The target is the addiction module toxin RelE from Verrucomicrobiota, or possibly one domain of it: MKPLRLSNAVGKLKAEDQCLELKEELARDPAKGDLLRGTGGFRKVRMRLPGRGKSGGARVIYYYLSADGIIYLVSLYAKNVQENLTAKQAKQLKELSTIIETKI

The starting binder is a nanobody, numbered sequentially rather than by an antibody scheme: QVQLVESGGGLVQAGGSLRLSCAASGFTVSKYTMAWYRQAPGKEREWVAAISSKGGSTKYADSVKGRFTISRDNAKNTVYLQMNSLKPEDTAVYYCYVKIRRDYWGQGTQVTVSA

The site spans a target strand carrying Tyr63 and Tyr64, the loop after it with Ser66 and Ala67, nearby Gly41 and Arg43, a helix bearing Ser97 and Glu101, and the stretch from Arg28 to Ala31. Every structure and ranking here is a computed prediction, with no laboratory measurement behind it. Each round makes replacements in the parent, the best design so far.

What happens with Tyr32Arg in CDR1 and Lys99Phe and Arg101Tyr in CDR3? Tyr32 rests against target Ser66 and Ala67. Lys99 hydrogen-bonds to the backbone of target Gly41 and Tyr64, while Arg101 bonds to target Ser97 and touches Glu101.

The design ranks better and becomes the parent. Arg32 keeps the loop contacts, adding a hydrogen bond to target Ser66 and a salt bridge to Glu101. Phe99 lies against target Gly41, Tyr63 and Tyr64, and its backbone still bonds to Ser66. Tyr101 touches only target Glu101. Charge pairing and aromatic packing plausibly outweigh the lost bonds, including one from binder Tyr97 to target Arg43, but no replacement can be credited alone.

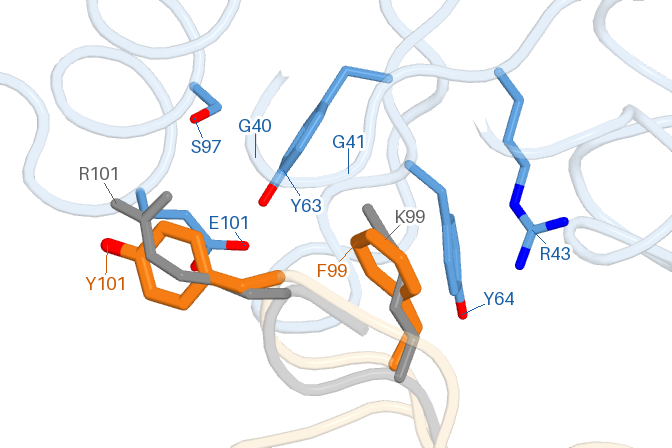
Lys99Phe and Arg101Tyr near target Gly41, Tyr63, Tyr64 and Glu101, with old side chains gray, new ones orange and target residues blue. Here and below, any dashes link polar atoms that lie close in one sampled model; some don't hold up in repeat predictions, and the text doesn't count them.

How do Phe99Arg and Tyr101Arg fare? Phe99 sits against the target's strand tyrosines, and Tyr101 against its Glu101. This pair ranks far worse, with no reliable placement on the target. Arginine at 99 may suffer from bringing positive charge near target Arg43.

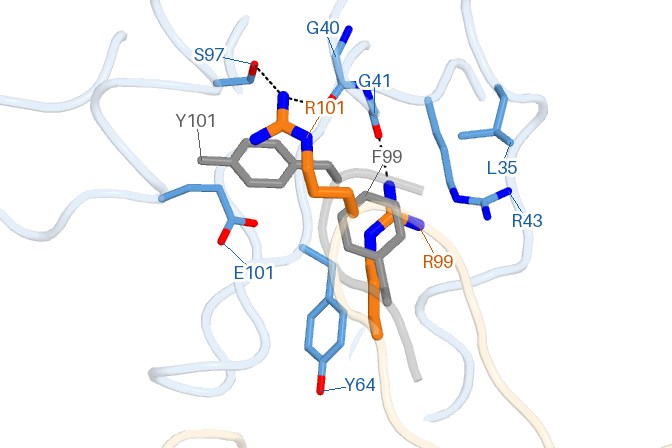
Phe99Arg and Tyr101Arg near target Arg43, Tyr64 and Glu101.

What about Arg32Ala with Phe99Val? Arg32 pairs with target Glu101, and Phe99 covers target Gly41, Tyr63 and Tyr64. The ranking falls far below the parent's, and the binding arrangement is uncertain. Alanine cannot form the salt bridge and valine has less reach than a ring, so either loss could matter.

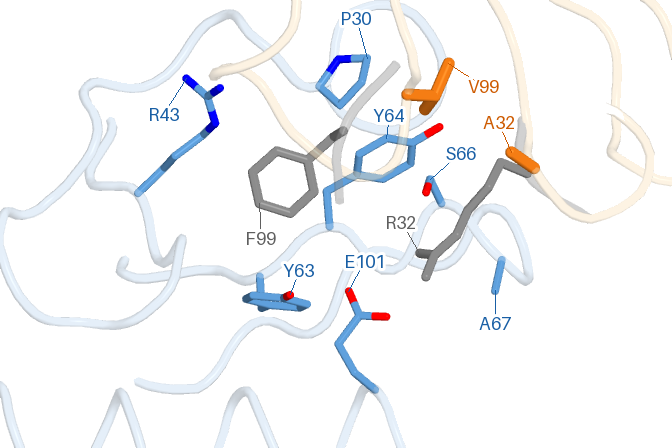
Arg32Ala and Phe99Val near target Tyr63, Tyr64 and Glu101, overlaid on the parent's pose.

What follows from Ser53Trp in CDR2 and Tyr101Phe? Ser53 hydrogen-bonds to the backbone of target Ala67, and Tyr101 leans on the target helix. The result ranks far worse and has no dependable pose. Tyrosine gives up only a hydroxyl with no bond to the target, so the bulky tryptophan is the likelier cause.

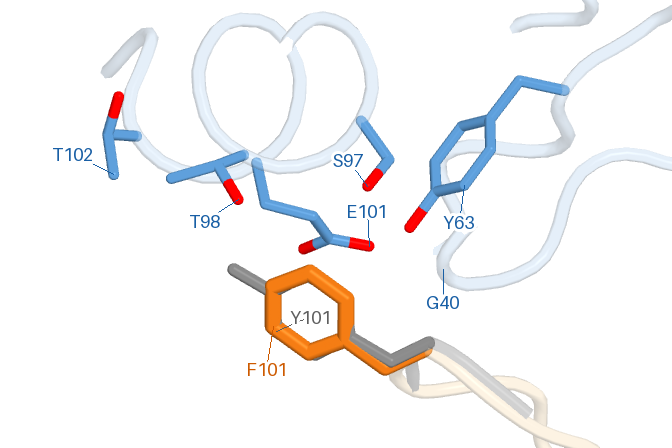
Tyr101Phe beside target Ser97, Thr98 and Glu101.

Where do Arg32Pro and Lys54Ser lead? Arg32 engages target Ser66, Ala67 and Glu101, whereas Lys54 in CDR2 only grazes target Asp68. They rank far worse, leaving the complex ill-defined. Proline removes the charge and constrains the backbone, which could disturb CDR1.

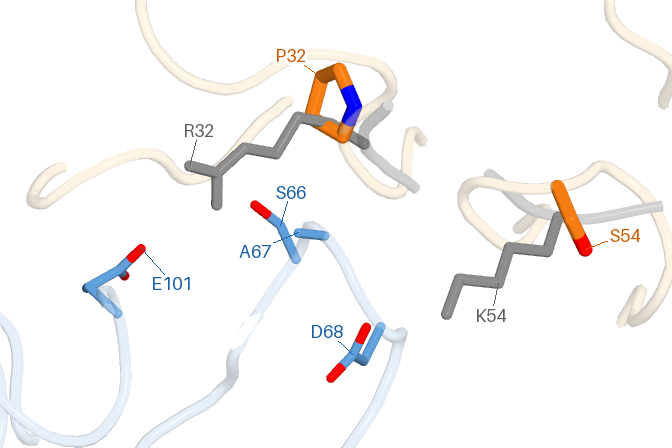
Arg32Pro and Lys54Ser near target Ser66, Asp68 and Glu101.

What comes of Thr33Ile, Tyr101Trp and Asp103Asn? Thr33 in CDR1 hydrogen-bonds to the backbone of target Ser66, Tyr101 touches target Glu101, and Asp103 in CDR3 forms a salt bridge with target Arg43. Together they rank far worse, without a trustworthy pose. Losing the threonine hydroxyl, losing the aspartate charge or adding bulk could each be responsible.

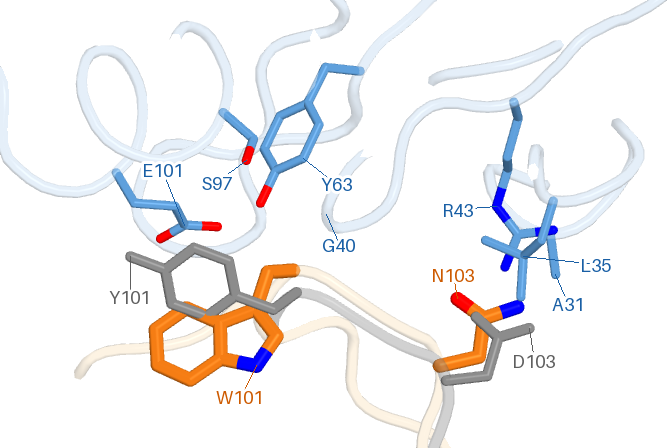
Tyr101Trp and Asp103Asn near target Arg43 and Glu101, overlaid on the parent's pose.

How do Lys31Asn and Tyr101Asn compare with the parent? Lys31 in CDR1 brushes target Ser66 and Ala67, and Tyr101 rests on target Glu101. The design ranks about the same, so the parent stays. Asn31 skims target Ala67, while Asn101 still touches target Glu101 and gains a hydrogen bond to Tyr63. Position 101 apparently does not need a ring.

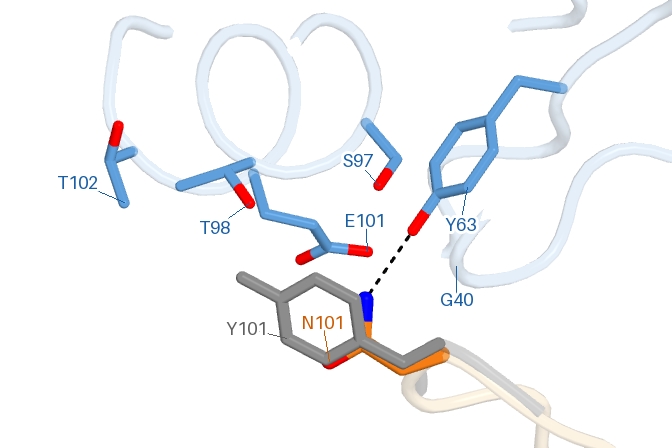
Tyr101Asn among target Tyr63, Ser97 and Glu101.

What do Tyr97Phe, Phe99Tyr and Asp103Asn do? Binder Tyr97, in CDR3, contacts target Ala31, Phe99 meets the target strand, and Asp103 pairs with target Arg43. Though chemically modest, the replacements rank far worse, and the nanobody's position is uncertain. The missing negative charge is one suspect, and an ill-fitting hydroxyl at 99 is another.

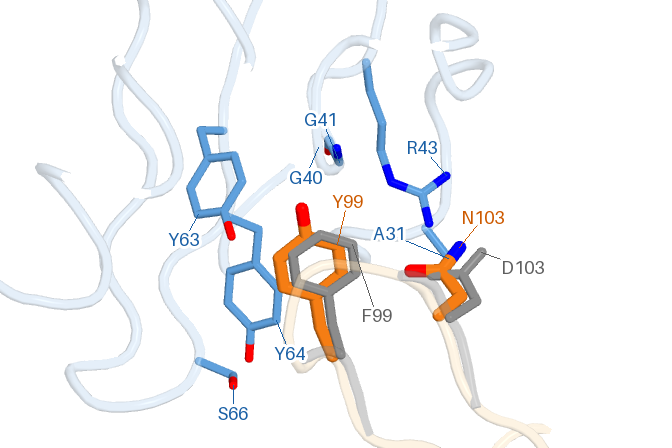
Phe99Tyr and Asp103Asn near target Arg43, Tyr63 and Tyr64, overlaid on the parent's pose.

And Lys31Asn with Phe99His and Asp103Tyr? Lys31 is marginal to the interface, Phe99 lies against target Tyr63 and Tyr64, and Asp103 bridges to target Arg43. This combination ranks far worse and yields no convincing complex. Since Asn31 was tolerated earlier, the more polar ring at 99 or the lost salt bridge probably matters more.

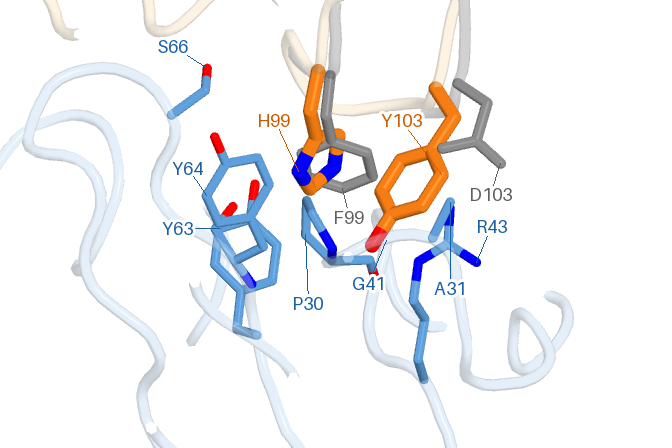
Phe99His and Asp103Tyr near target Arg43, Tyr63 and Tyr64, overlaid on the parent's pose.

What is the effect of Lys31Arg, Thr33Asp and Lys54Arg? Both lysines make only glancing contact with the target loop, while Thr33 bonds to the backbone of target Ser66. The variant ranks far worse, with its pose unresolved. The arginines preserve charge, so suspicion falls on aspartate, which cannot donate a hydrogen bond as the threonine hydroxyl can.

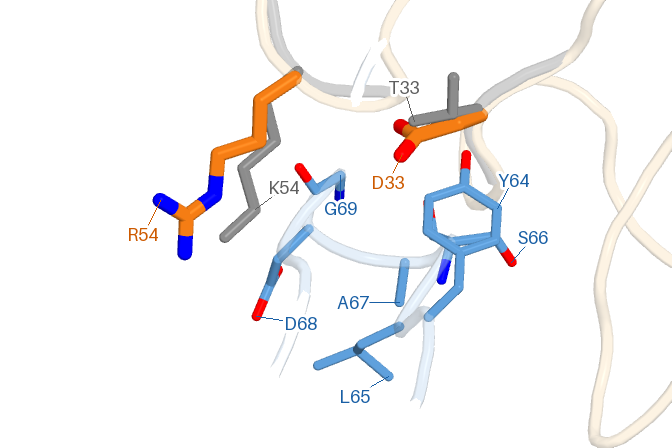
Thr33Asp and Lys54Arg near target Ser66, Ala67 and Asp68, overlaid on the parent's pose.

How does Ser53Thr do alongside Phe99Tyr? Ser53 bonds to target Ala67, and Phe99 nestles against target Gly41 and the strand tyrosines. The pair ranks far worse, and no placement is credible. Only a methyl and a hydroxyl are added, and the contacts do not explain the drop. Tyr99 has now appeared in two such designs, though never alone.

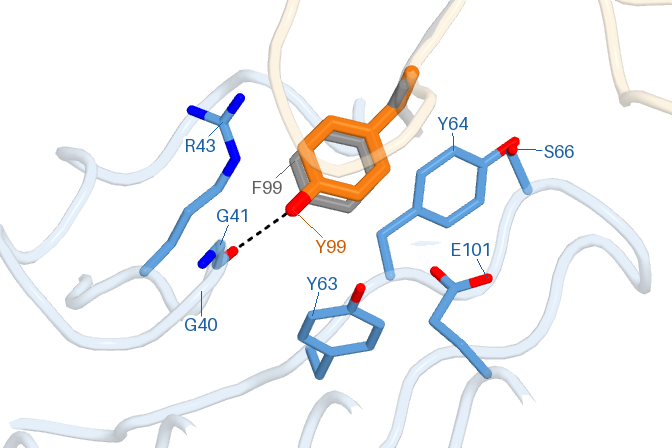
Phe99Tyr among target Gly41, Arg43, Tyr63 and Tyr64.

What results from Arg32Phe, Tyr101Glu and Asp103Gln? Arg32 and Tyr101 both meet target Glu101, and Asp103 pairs with target Arg43. The design ranks far worse, its orientation in doubt. Electrostatics offers a likely reason, as neither salt bridge can form and a new negative charge would face the target's glutamate.

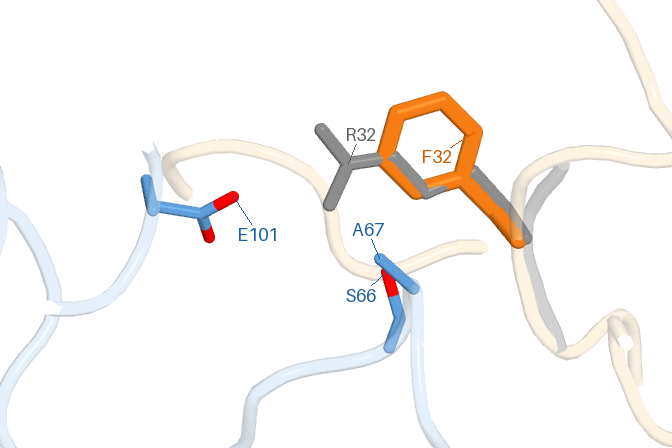
Arg32Phe near target Ser66, Ala67 and Glu101, overlaid on the parent's pose.

What happens with Lys54Gln and Tyr101Arg? Lys54 just reaches target Asp68, and Tyr101 touches target Glu101. This design ranks better and becomes the parent.

Gln54 makes no lasting contact with the target. The restored Arg101 hydrogen-bonds to target Ser97 and Thr98 and lies along Thr98 and Glu101. A long hydrogen-bond donor seems to suit this polar helix, although a contribution from Gln54 cannot be excluded. The result also points to Arg99 as the likely problem in the second round.

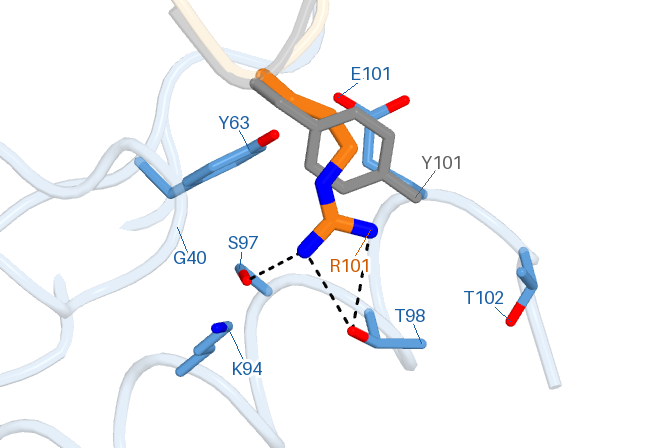
Tyr101Arg beside target Ser97, Thr98 and Glu101.

What if Arg32Tyr and Phe99Lys restore two starting residues? Arg32 holds target Ser66 and Glu101, and Phe99 contacts target Gly41, Tyr63 and Tyr64. The reversal ranks far worse and lacks a reliable pose. It differs from the starting design only by Gln54, so that replacement seems insufficient by itself. Arg32 and Phe99 matter as a pair, though their shares are unknown.

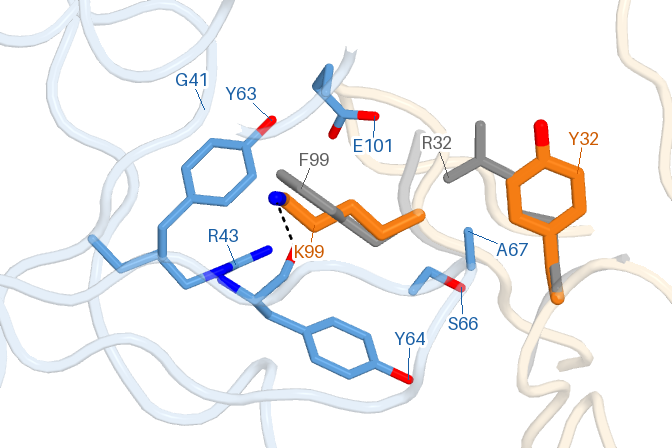
Arg32Tyr and Phe99Lys near target Tyr63, Tyr64, Ser66 and Glu101.

How do Arg32Thr, Tyr97Asp and Asp103Tyr turn out? Arg32 and Asp103 pair with target Glu101 and Arg43 respectively, and binder Tyr97 rests on target Ala31. They rank far worse, with no well-defined complex. Removing the salt bridges and putting a charge beside a nonpolar alanine could both contribute.

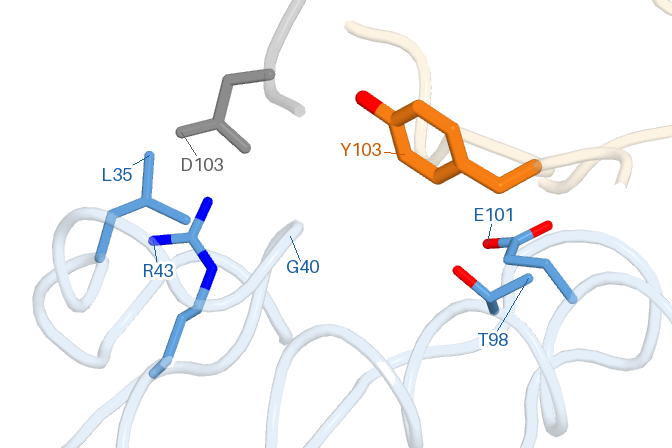
Asp103Tyr near target Leu35 and Arg43, overlaid on the parent's pose.

What about Phe99Trp with Arg101Leu? Phe99 sits against the target strand, and Arg101 bonds to target Ser97 and Thr98. This variant ranks far worse, and its placement is unreliable. Tryptophan may be too large, and leucine's side chain cannot hydrogen-bond to the helix.

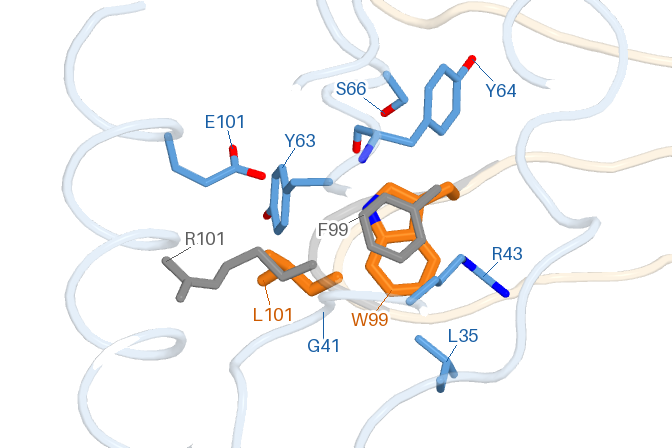
Phe99Trp and Arg101Leu near target Tyr63, Tyr64 and Glu101.

The best design overall comes from the thirteenth round and differs from the start by Tyr32Arg, Lys54Gln and Lys99Phe. It ranks far better than the start, with a moderately confident predicted interface. Its sequence is: QVQLVESGGGLVQAGGSLRLSCAASGFTVSKRTMAWYRQAPGKEREWVAAISSQGGSTKYADSVKGRFTISRDNAKNTVYLQMNSLKPEDTAVYYCYVFIRRDYWGQGTQVTVSA

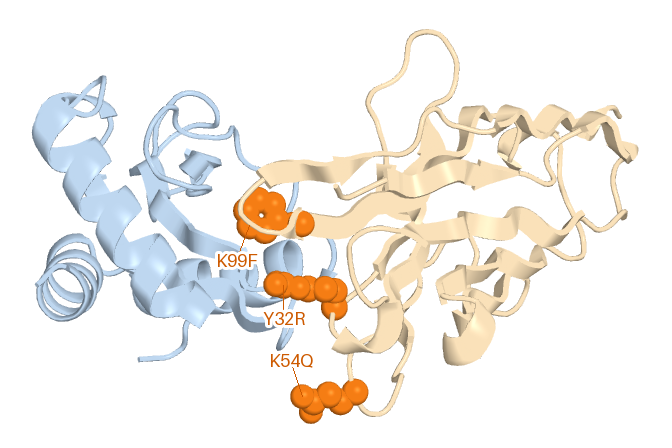
The whole final complex, with the target pale blue, the binder pale orange and side chains that differ from the start as orange spheres.

For this target, the predictions favor arginine at binder position 32, reaching target Ser66 and Glu101, together with phenylalanine at 99 against target Gly41, Tyr63 and Tyr64. At 101 they lean toward arginine, which bonds to the target helix, though tyrosine and asparagine are tolerated. They also favor keeping Asp103 opposite target Arg43, and the small hydroxyl-bearing Thr33 and Ser53 against the backbone of target Ser66 and Ala67.

Binder Tyr97 and framework Trp105 cover target Ala31, while framework Tyr37 and Trp47 hold target Asp29 and Arg28, although the framework was never varied. Binder positions 31 and 54 appear more forgiving.

The predictions argue against giving up either salt bridge, crowding position 53, putting an acid at 33 or 101, or exchanging Phe99 even for another aromatic residue. Because every round combines replacements, these preferences are inferences about individual positions.